Client: The target is a PTS EIIB type-3 domain-containing protein from Bacillota.

Target sequence: MLNIVLLCQFGASTGMLAERIKTAAAKRGEEAIVNAYSFSRIRDVIDGADVILLGPQIRFQKAALEKEYADKGVPFTVIDTQAYGMLNGDRIYSDAKARIEEYNKG

Starting nanobody, numbered sequentially: QVQLVESGGGLVQAGGSLRLSCAASGSVSIIIFSGWYRQAPGKQRELVATILLGGFTEYADSVKGRFTISRDNAKNTVYLQMNSLKPEDTAVYYCRHIVLEGSDVYDYWGQGTQVTVSS

A model of the two together, with the target as the first chain:
């Protein structure tokens, strides 16, 4: 069961996107834990995460977060901007799985 | 190059209404995200309303049922209708667009418009 952590700005979009990604997993016969947090909460939520998804509004934080949390063994990726705008949970779930697979090969 | 200009702020009594506008000048490609933020004196800037490319909207709990975000694509303008205003809504209001131009993603911010709600 994948644990997918979304980091966004606090405010409006967190619950909708998490639900769309959970729905995408369920459509594939898969179970995923999907929760959204402010990016400032990363220290509290990164342990046990299989992937960190960054909203495009905080995309500039990726490099610094990857460096700070390099020892956690958790891949980061920025959500595709167009998929984010359309709340395309299927695309975002597929990209998250692809990022995990890529990370595990390296 | 895109510039965002907010308008519609001002002084209003509690219970009143205002409509903010955020007009985009220049050639605007795909606007993925439009948001209204506010910052009261001594406080951090907070997101209060969003509208996404797909038309999905979301609101901060403190403004739900009172504020409505909308857009007019023909005019390249995003609106914030603010009803039942309270003194705690007093802030500078900023609009933000996240824009996709080809493969590049850009942020644009307006200069802000003051909203003051008197008791």
């Amino acid at each position: 069961m994948l644990n997918i952590v979304l980091l966004c700005q606090f405010g409006a979009s967190t619950g909708m996107l998490a639900e769309r990604i959970k729905t995408a997993a369920a459509k594939r016969g898969e179970e995923a834990i999907v929760n959204a947090y402010s990016f400032s909460r990363i220290r509290d939520v990164i342990d046990g995460a299989d992937v960190i998804l960054l909203g495009p509004q905080i995309r500039f934080q990726k490099a610094a977060l990857e460096k700070e949390y390099a020892d956690k063994g958790v891949p980061f990726t920025v959500i595709d901007t167009q998929a984010y705008g359309m709340l395309n949970g299927d695309r975002i779930y597929s990209d998250a799985k692809a990022r995990i697979e890529e990370y595990n090969k390296g | 190059q895109v510039q965002l200009v907010e308008s519609g702020g001002g002084l209003v009594q509690a219970g009143g209404s205002l409509r903010l506008s955020c007009a985009a000048s220049g050639s605007v490609s795909i606007i993925i995200f439009s948001g209204w933020y506010r910052q009261a004196p001594g406080k951090q800037r907070e997101l209060v309303a969003t509208i996404l490319l797909g038309g999905f909207t979301e609101y901060a709990d403190s403004v739900k049922g009172r504020f409505t975000i909308s857009r007019d694509n023909a005019k390249n303008t995003v609106y914030l209708q603010m009803n039942s205003l309270k003194p705690e809504d007093t802030a500078v209001y900023y609009c933000r667009h996240i824009v996709l131009e080809g493969s590049d993603v850009y942020d644009y911010w307006g200069q802000g418009t003051q909203v003051t709600v008197s008791s």

Consultant: All structures and binding effects here are inferred by computation rather than measured.

Client: What happens with the binder's isoleucine 32 to asparagine, leucine 53 to isoleucine and glutamate 58 to tryptophan?

Consultant: The variant scores level with the starting design, which remains the parent. The pose changes, however. In CDR1, Asn32 leaves the target's Thr81 to hydrogen-bond with Ser13 and the Gly85 backbone. In CDR2, Ile53 loses its hold on target Gly85 and Met86, while Trp58 lies against Thr81, away from the glutamate's partners Ala12, Ser13 and Met16.

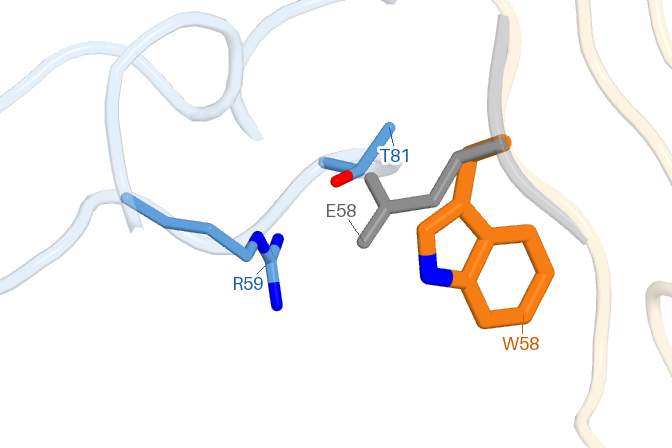
Glutamate 58 to tryptophan near target Arg59 and Thr81, with the old binder laid onto the new pose (old side chain gray, new orange, target blue). Only one of the repeated predictions is pictured each time, with dashes for its possible hydrogen bonds; the text goes by what most predictions agree on, which may be fewer bonds.

Client: And phenylalanine 56 to leucine, isoleucine 98 to valine and tyrosine 106 to glutamate?

Consultant: That variant scores far below the parent, with no reliable pose. The parent's Phe56 in CDR2 covers target Met16, Arg20, Met86 and Leu87; in CDR3, Ile98 meets Gln57 and Tyr106 grazes Arg59. Shrinking both hydrophobic side chains may remove too much packing.

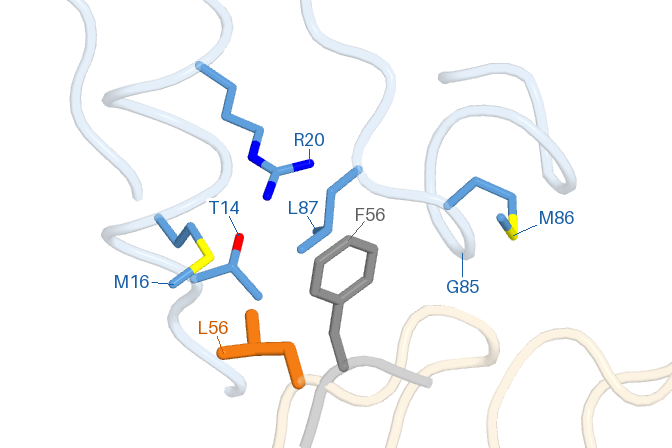
Phenylalanine 56 to leucine near target Met16, Arg20, Met86 and Leu87.

Client: What about phenylalanine 33 to tyrosine, serine 34 to threonine and tyrosine 59 to aspartate?

Consultant: The modelled interface improves, and this becomes the parent. The substituted sites explain little: Tyr33 in CDR1 only brushes target Gln57, and Thr34 and CDR2's Asp59 make no lasting contact. Elsewhere, Ile32 reaches target Gln82 and Leu52 reaches Tyr84, so the benefit may be indirect, although Arg96 now sits near the target's like-charged Arg59.

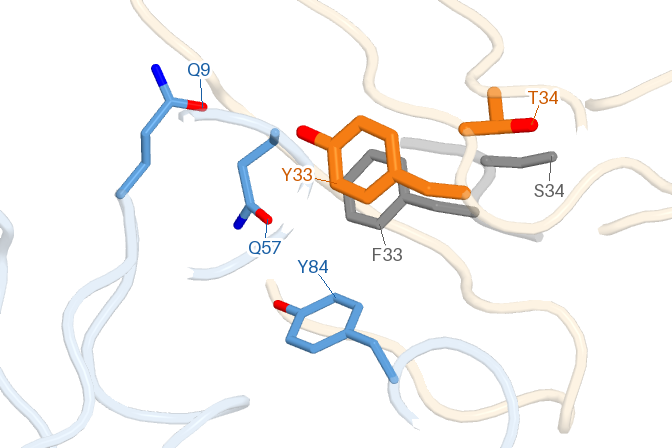
Phenylalanine 33 to tyrosine and serine 34 to threonine near target Gln9, Gln57 and Tyr84.

Client: Leucine 53 to valine with glycine 54 to alanine?

Consultant: This CDR2 pair is predicted to be advantageous and is carried forward. Val53 still rests on target Gly85 and Met86, though without leucine's backbone hydrogen bond. Ala54 keeps its own backbone bond to Gly85 and adds contact with Met86, whose greasy side chain plausibly suits a methyl group. Leu100 in CDR3 takes over target Gln82 from Ile32, and Phe56 leaves Arg20.

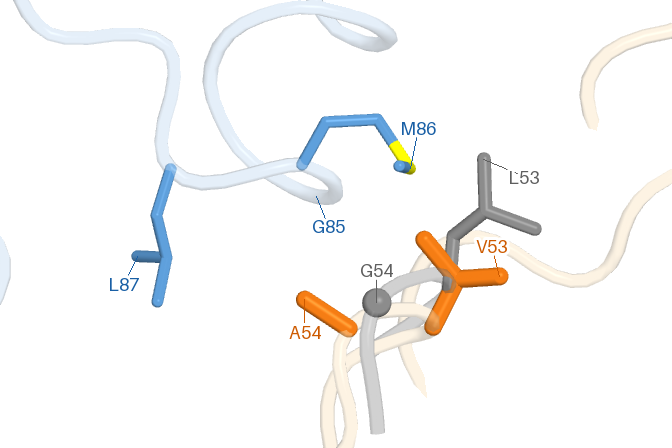
Leucine 53 to valine and glycine 54 to alanine beside target Gly85, Met86 and Leu87.

Client: Leucine 100 to isoleucine and aspartate 107 to proline?

Consultant: The modelled interface deteriorates sharply, and no convincing pose emerges. In the parent, Leu100 meets target Gln82 and Asp107 forms a salt bridge with Arg59. Proline removes that charge and constrains the CDR3 backbone, a likely cost, though the isoleucine may contribute.

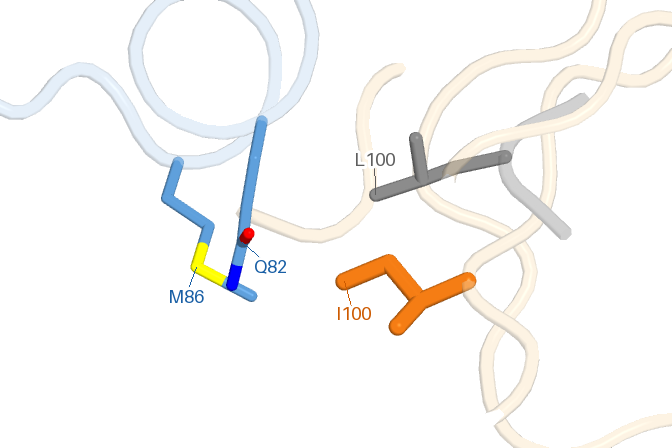
Leucine 100 to isoleucine near target Gln82 and Met86.

Client: How do leucine 52 to tyrosine, arginine 96 to serine and isoleucine 98 to threonine fare?

Consultant: Together they are predicted to be very damaging. Tyr52 keeps target Tyr84 and trades Leu87 for Gly85. In CDR3, Arg96 and Ile98 both lay against target Gln57, with the arginine hydrogen-bonding to its backbone. Their small polar replacements apparently cannot reach it.

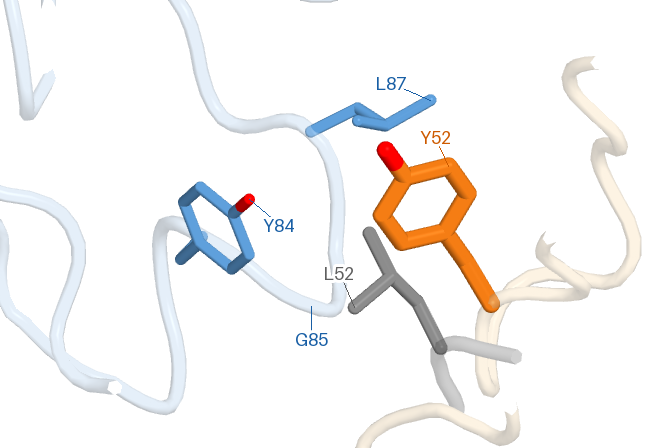
Leucine 52 to tyrosine beside target Tyr84, Gly85 and Leu87.

Client: Arginine 96 to asparagine, isoleucine 98 to phenylalanine and leucine 100 to isoleucine?

Consultant: This scores far below the parent. Phe98 spreads across target Pro56, Gln57, Arg59 and Thr81, but Asn96 loses Gln57, and Ile100 shifts from Gln82 to Thr81. The ring's broader contact does not rescue the combination.

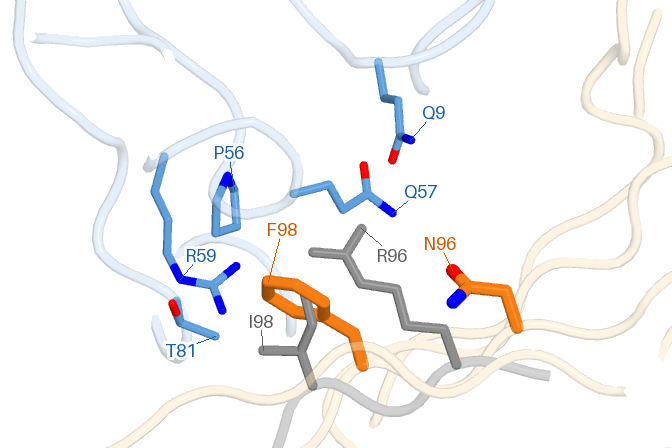
Isoleucine 98 to phenylalanine and arginine 96 to asparagine near target Pro56, Gln57, Arg59 and Thr81.

Client: Isoleucine 32 to leucine, tyrosine 33 to phenylalanine and phenylalanine 56 to leucine?

Consultant: The modelled interface deteriorates greatly. All keep their target partners: Thr81 for Leu32, which adds Gln82; Gln57 for Phe33; and Met16 and Leu87 for Leu56. Elsewhere, Leu52 slips off target Leu87 and Arg96 stops lying against Gln57, suggesting a subtly disturbed fit.

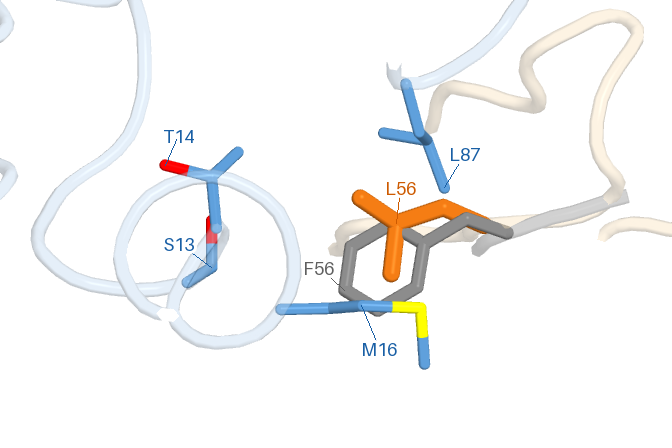
Phenylalanine 56 to leucine near target Met16 and Leu87.

Client: Valine 28 to isoleucine, aspartate 59 to tyrosine and leucine 100 to phenylalanine?

Consultant: The prediction is that they are highly damaging. Position 28 in CDR1 stays clear of the target, the restored Tyr59 just grazes target Phe10, and Phe100 largely loses Gln82. A rigid ring may fit there less well than leucine, but the contacts hardly explain so large a drop.

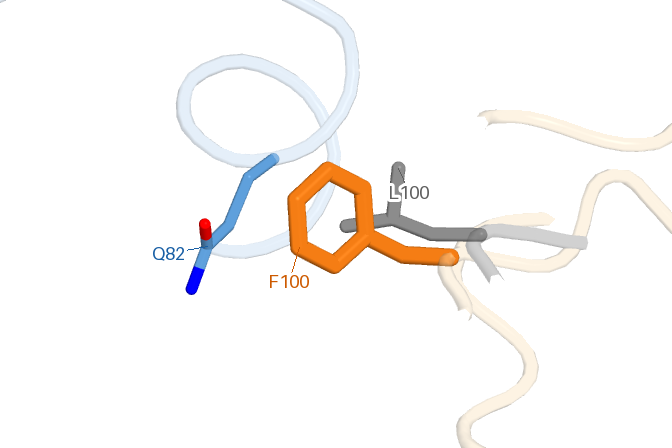
Leucine 100 to phenylalanine beside target Gln82.

Client: Threonine 34 to serine, valine 53 to leucine and valine 99 to glycine?

Consultant: The variant scores below the parent. Leu53 keeps target Met86 but loses Gly85, and binder Val105 leaves Thr81, despite gains for Ile32 on Gln82 and Phe56 on Ser13. Positions 34 and 99 have no steady target contact either way, though glycine might loosen CDR3.

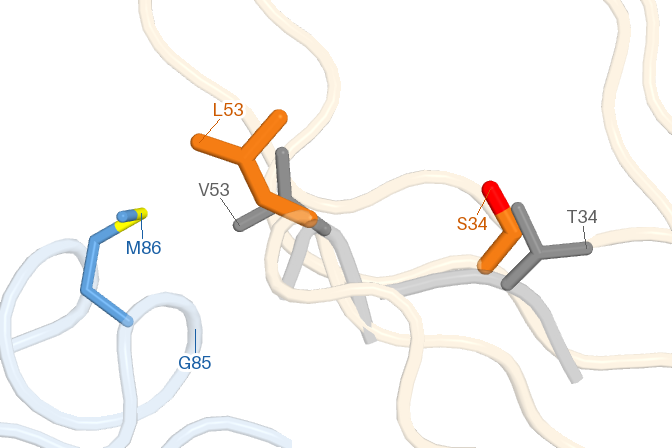
Valine 53 to leucine and threonine 34 to serine, with target Gly85 and Met86.

Client: Tyrosine 33 to phenylalanine, arginine 96 to tyrosine and tyrosine 106 to isoleucine?

Consultant: These are predicted to be tolerated, with no clear gain, so the parent stays. Phe33 keeps target Gln57 and adds Tyr84, while position 106 still only skims Arg59. Tyr96 gives up the hydrogen bond to Gln57 but also removes a positive charge near Arg59. Those effects may offset each other, perhaps helped by Ile98 reaching target Pro56.

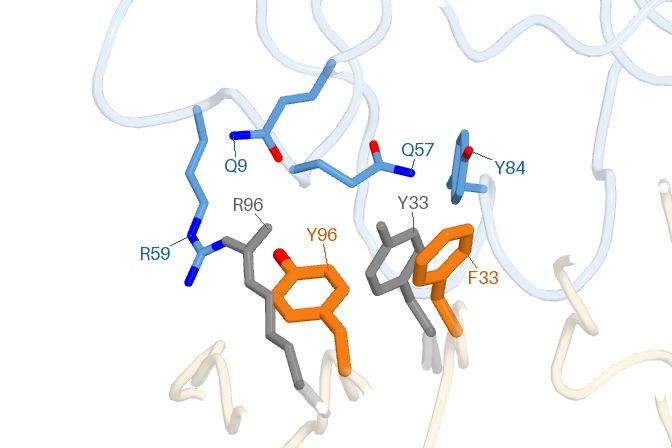
Arginine 96 to tyrosine and tyrosine 33 to phenylalanine near target Gln57, Arg59 and Tyr84.

Client: Valine 53 to alanine and leucine 100 to histidine?

Consultant: Here the modelled interface deteriorates. Ala53 scarcely reaches target Gly85 and Met86, and the more polar His100 has only faint contact with Gln82. Both sites seem to need enough aliphatic bulk to meet the surface.

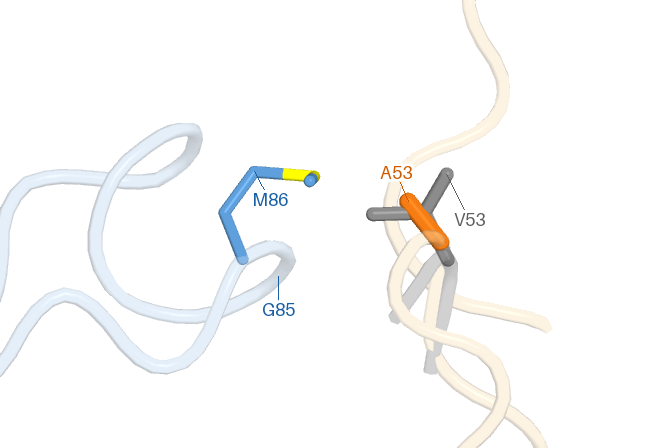
Valine 53 to alanine beside target Gly85 and Met86.

Client: Isoleucine 32 to glutamine, leucine 52 to isoleucine and isoleucine 98 to asparagine?

Consultant: This falls far below the parent, without a dependable pose. The original side chains meet target Thr81, Tyr84 with Leu87, and Gln57, respectively. Putting amides at 32 and 98 may be costly, since burying them requires hydrogen-bond partners.

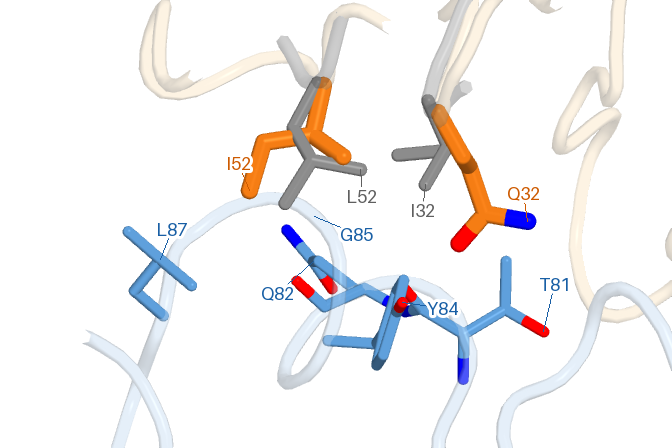
Leucine 52 to isoleucine and isoleucine 32 to glutamine near target Thr81, Tyr84 and Leu87, with the variant laid onto the parent's pose.

Client: Leucine 52 to valine, arginine 96 to tyrosine and tyrosine 106 to glutamate?

Consultant: The variant scores about even, and the parent is kept. The shorter Val52 trades target Tyr84 and Leu87 for Gly85. Tyr96 again only brushes Gln57, and Glu106 forms no salt bridge with Arg59. New contacts may compensate: framework Tyr37 with target Phe10, Ile98 with Pro56, and Leu100 with Thr81.

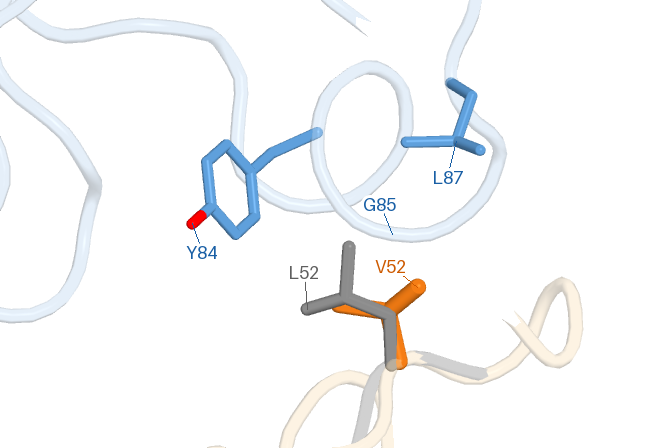
Leucine 52 to valine beside target Tyr84, Gly85 and Leu87.

Client: Serine 29 to glycine, leucine 52 to isoleucine and phenylalanine 56 to leucine?

Consultant: The variant scores above the parent and replaces it. Ile52 holds target Tyr84 and Leu87 and adds Gly85, so its branched shape may suit this patch. Leu56 loses Met16 and only grazes Leu87, while CDR1's position 29 remains off the target. Both Ile52 and Leu56 also appear in much poorer variants, so their value seems to depend on context.

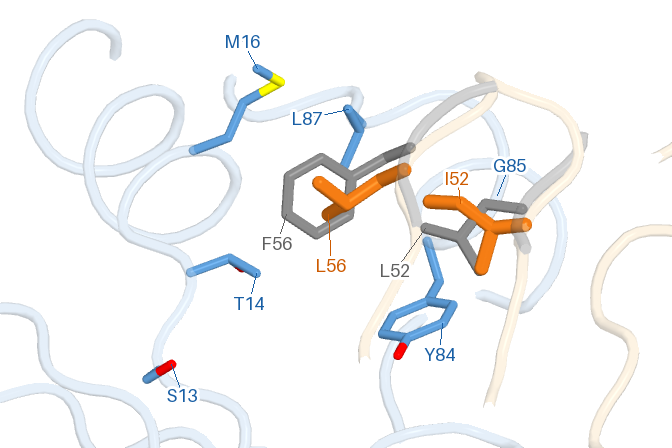
Leucine 52 to isoleucine and phenylalanine 56 to leucine near target Met16, Tyr84, Gly85 and Leu87.

Client: Tyrosine 33 to arginine and valine 53 to isoleucine?

Consultant: The pair is predicted to be severely damaging, leaving no trustworthy pose. The parent's Tyr33 lies against target Gln57 and Val53 against Gly85. Arginine swaps a ring for a positive charge, and isoleucine might crowd the contact; either could be responsible.

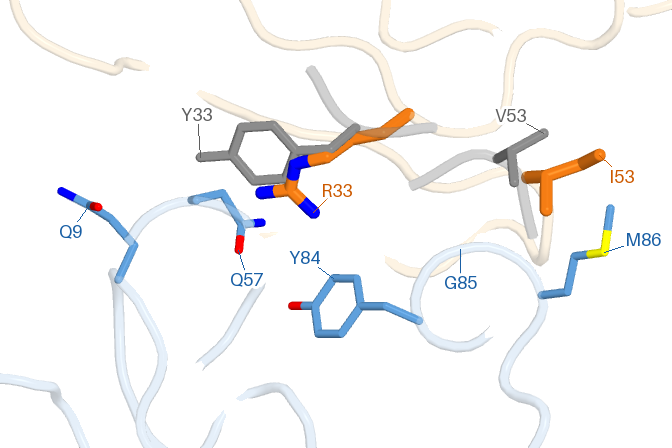
Valine 53 to isoleucine and tyrosine 33 to arginine near target Gln57, Gly85 and Met86.

Client: Isoleucine 32 to leucine, isoleucine 98 to tyrosine and valine 105 to aspartate?

Consultant: The modelled interface deteriorates drastically, with no credible pose. Ile32 and CDR3's Val105 both rest on target Thr81 in the parent, and Ile98 on Gln57. Aspartate could bury a charge, and tyrosine may be too bulky.

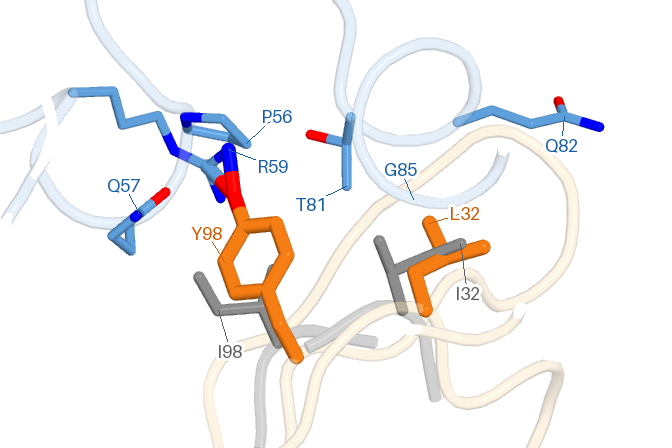
Isoleucine 98 to tyrosine and isoleucine 32 to leucine near target Gln57, Arg59 and Thr81.

Client: Which design is best overall?

Consultant: The current parent, which has a confidently predicted interface and scores far above the start. It carries the substituted residues Gly29, Tyr33, Thr34, Ile52, Val53, Ala54, Leu56 and Asp59.

Its sequence: QVQLVESGGGLVQAGGSLRLSCAASGSVGIIIYTGWYRQAPGKQRELVATIIVAGLTEDADSVKGRFTISRDNAKNTVYLQMNSLKPEDTAVYYCRHIVLEGSDVYDYWGQGTQVTVSS

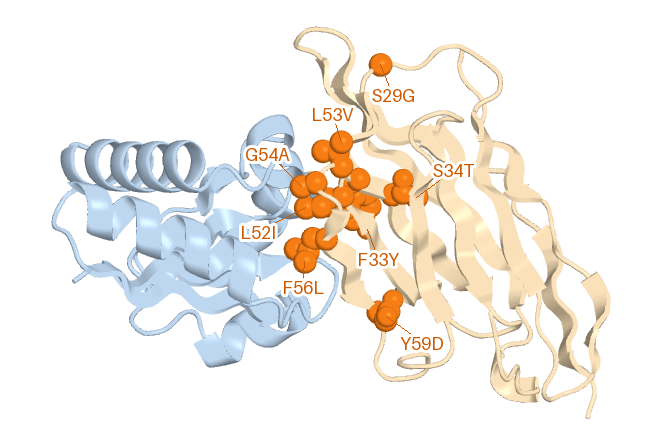
The final complex, target pale blue and binder pale orange, with side chains that differ from the start as orange spheres.

Client: What does this target want from a binder?

Consultant: The predictions favor compact aliphatic residues in CDR2, namely Ile52, Val53 and Ala54, against the target's Tyr84 to Leu87, with a backbone hydrogen bond to Gly85. They favor Ile32 and Val105 on target Thr81, Leu100 on Gln82, Ile98 and an aromatic residue at 33 on Gln57, and the negative Asp107 opposite Arg59. Framework Tyr37 hydrogen-bonds to target Gln9, while Leu47, Thr50, Glu58 and Ala60 surround Phe10. Position 106 looks permissive, and 96 accepts arginine or tyrosine.

They disfavor replacing Ile98 or Leu100, small polar residues at 96, proline at 107, and charges at 33 or 105. Since substitutions always come in groups here, each single-position preference remains an inference.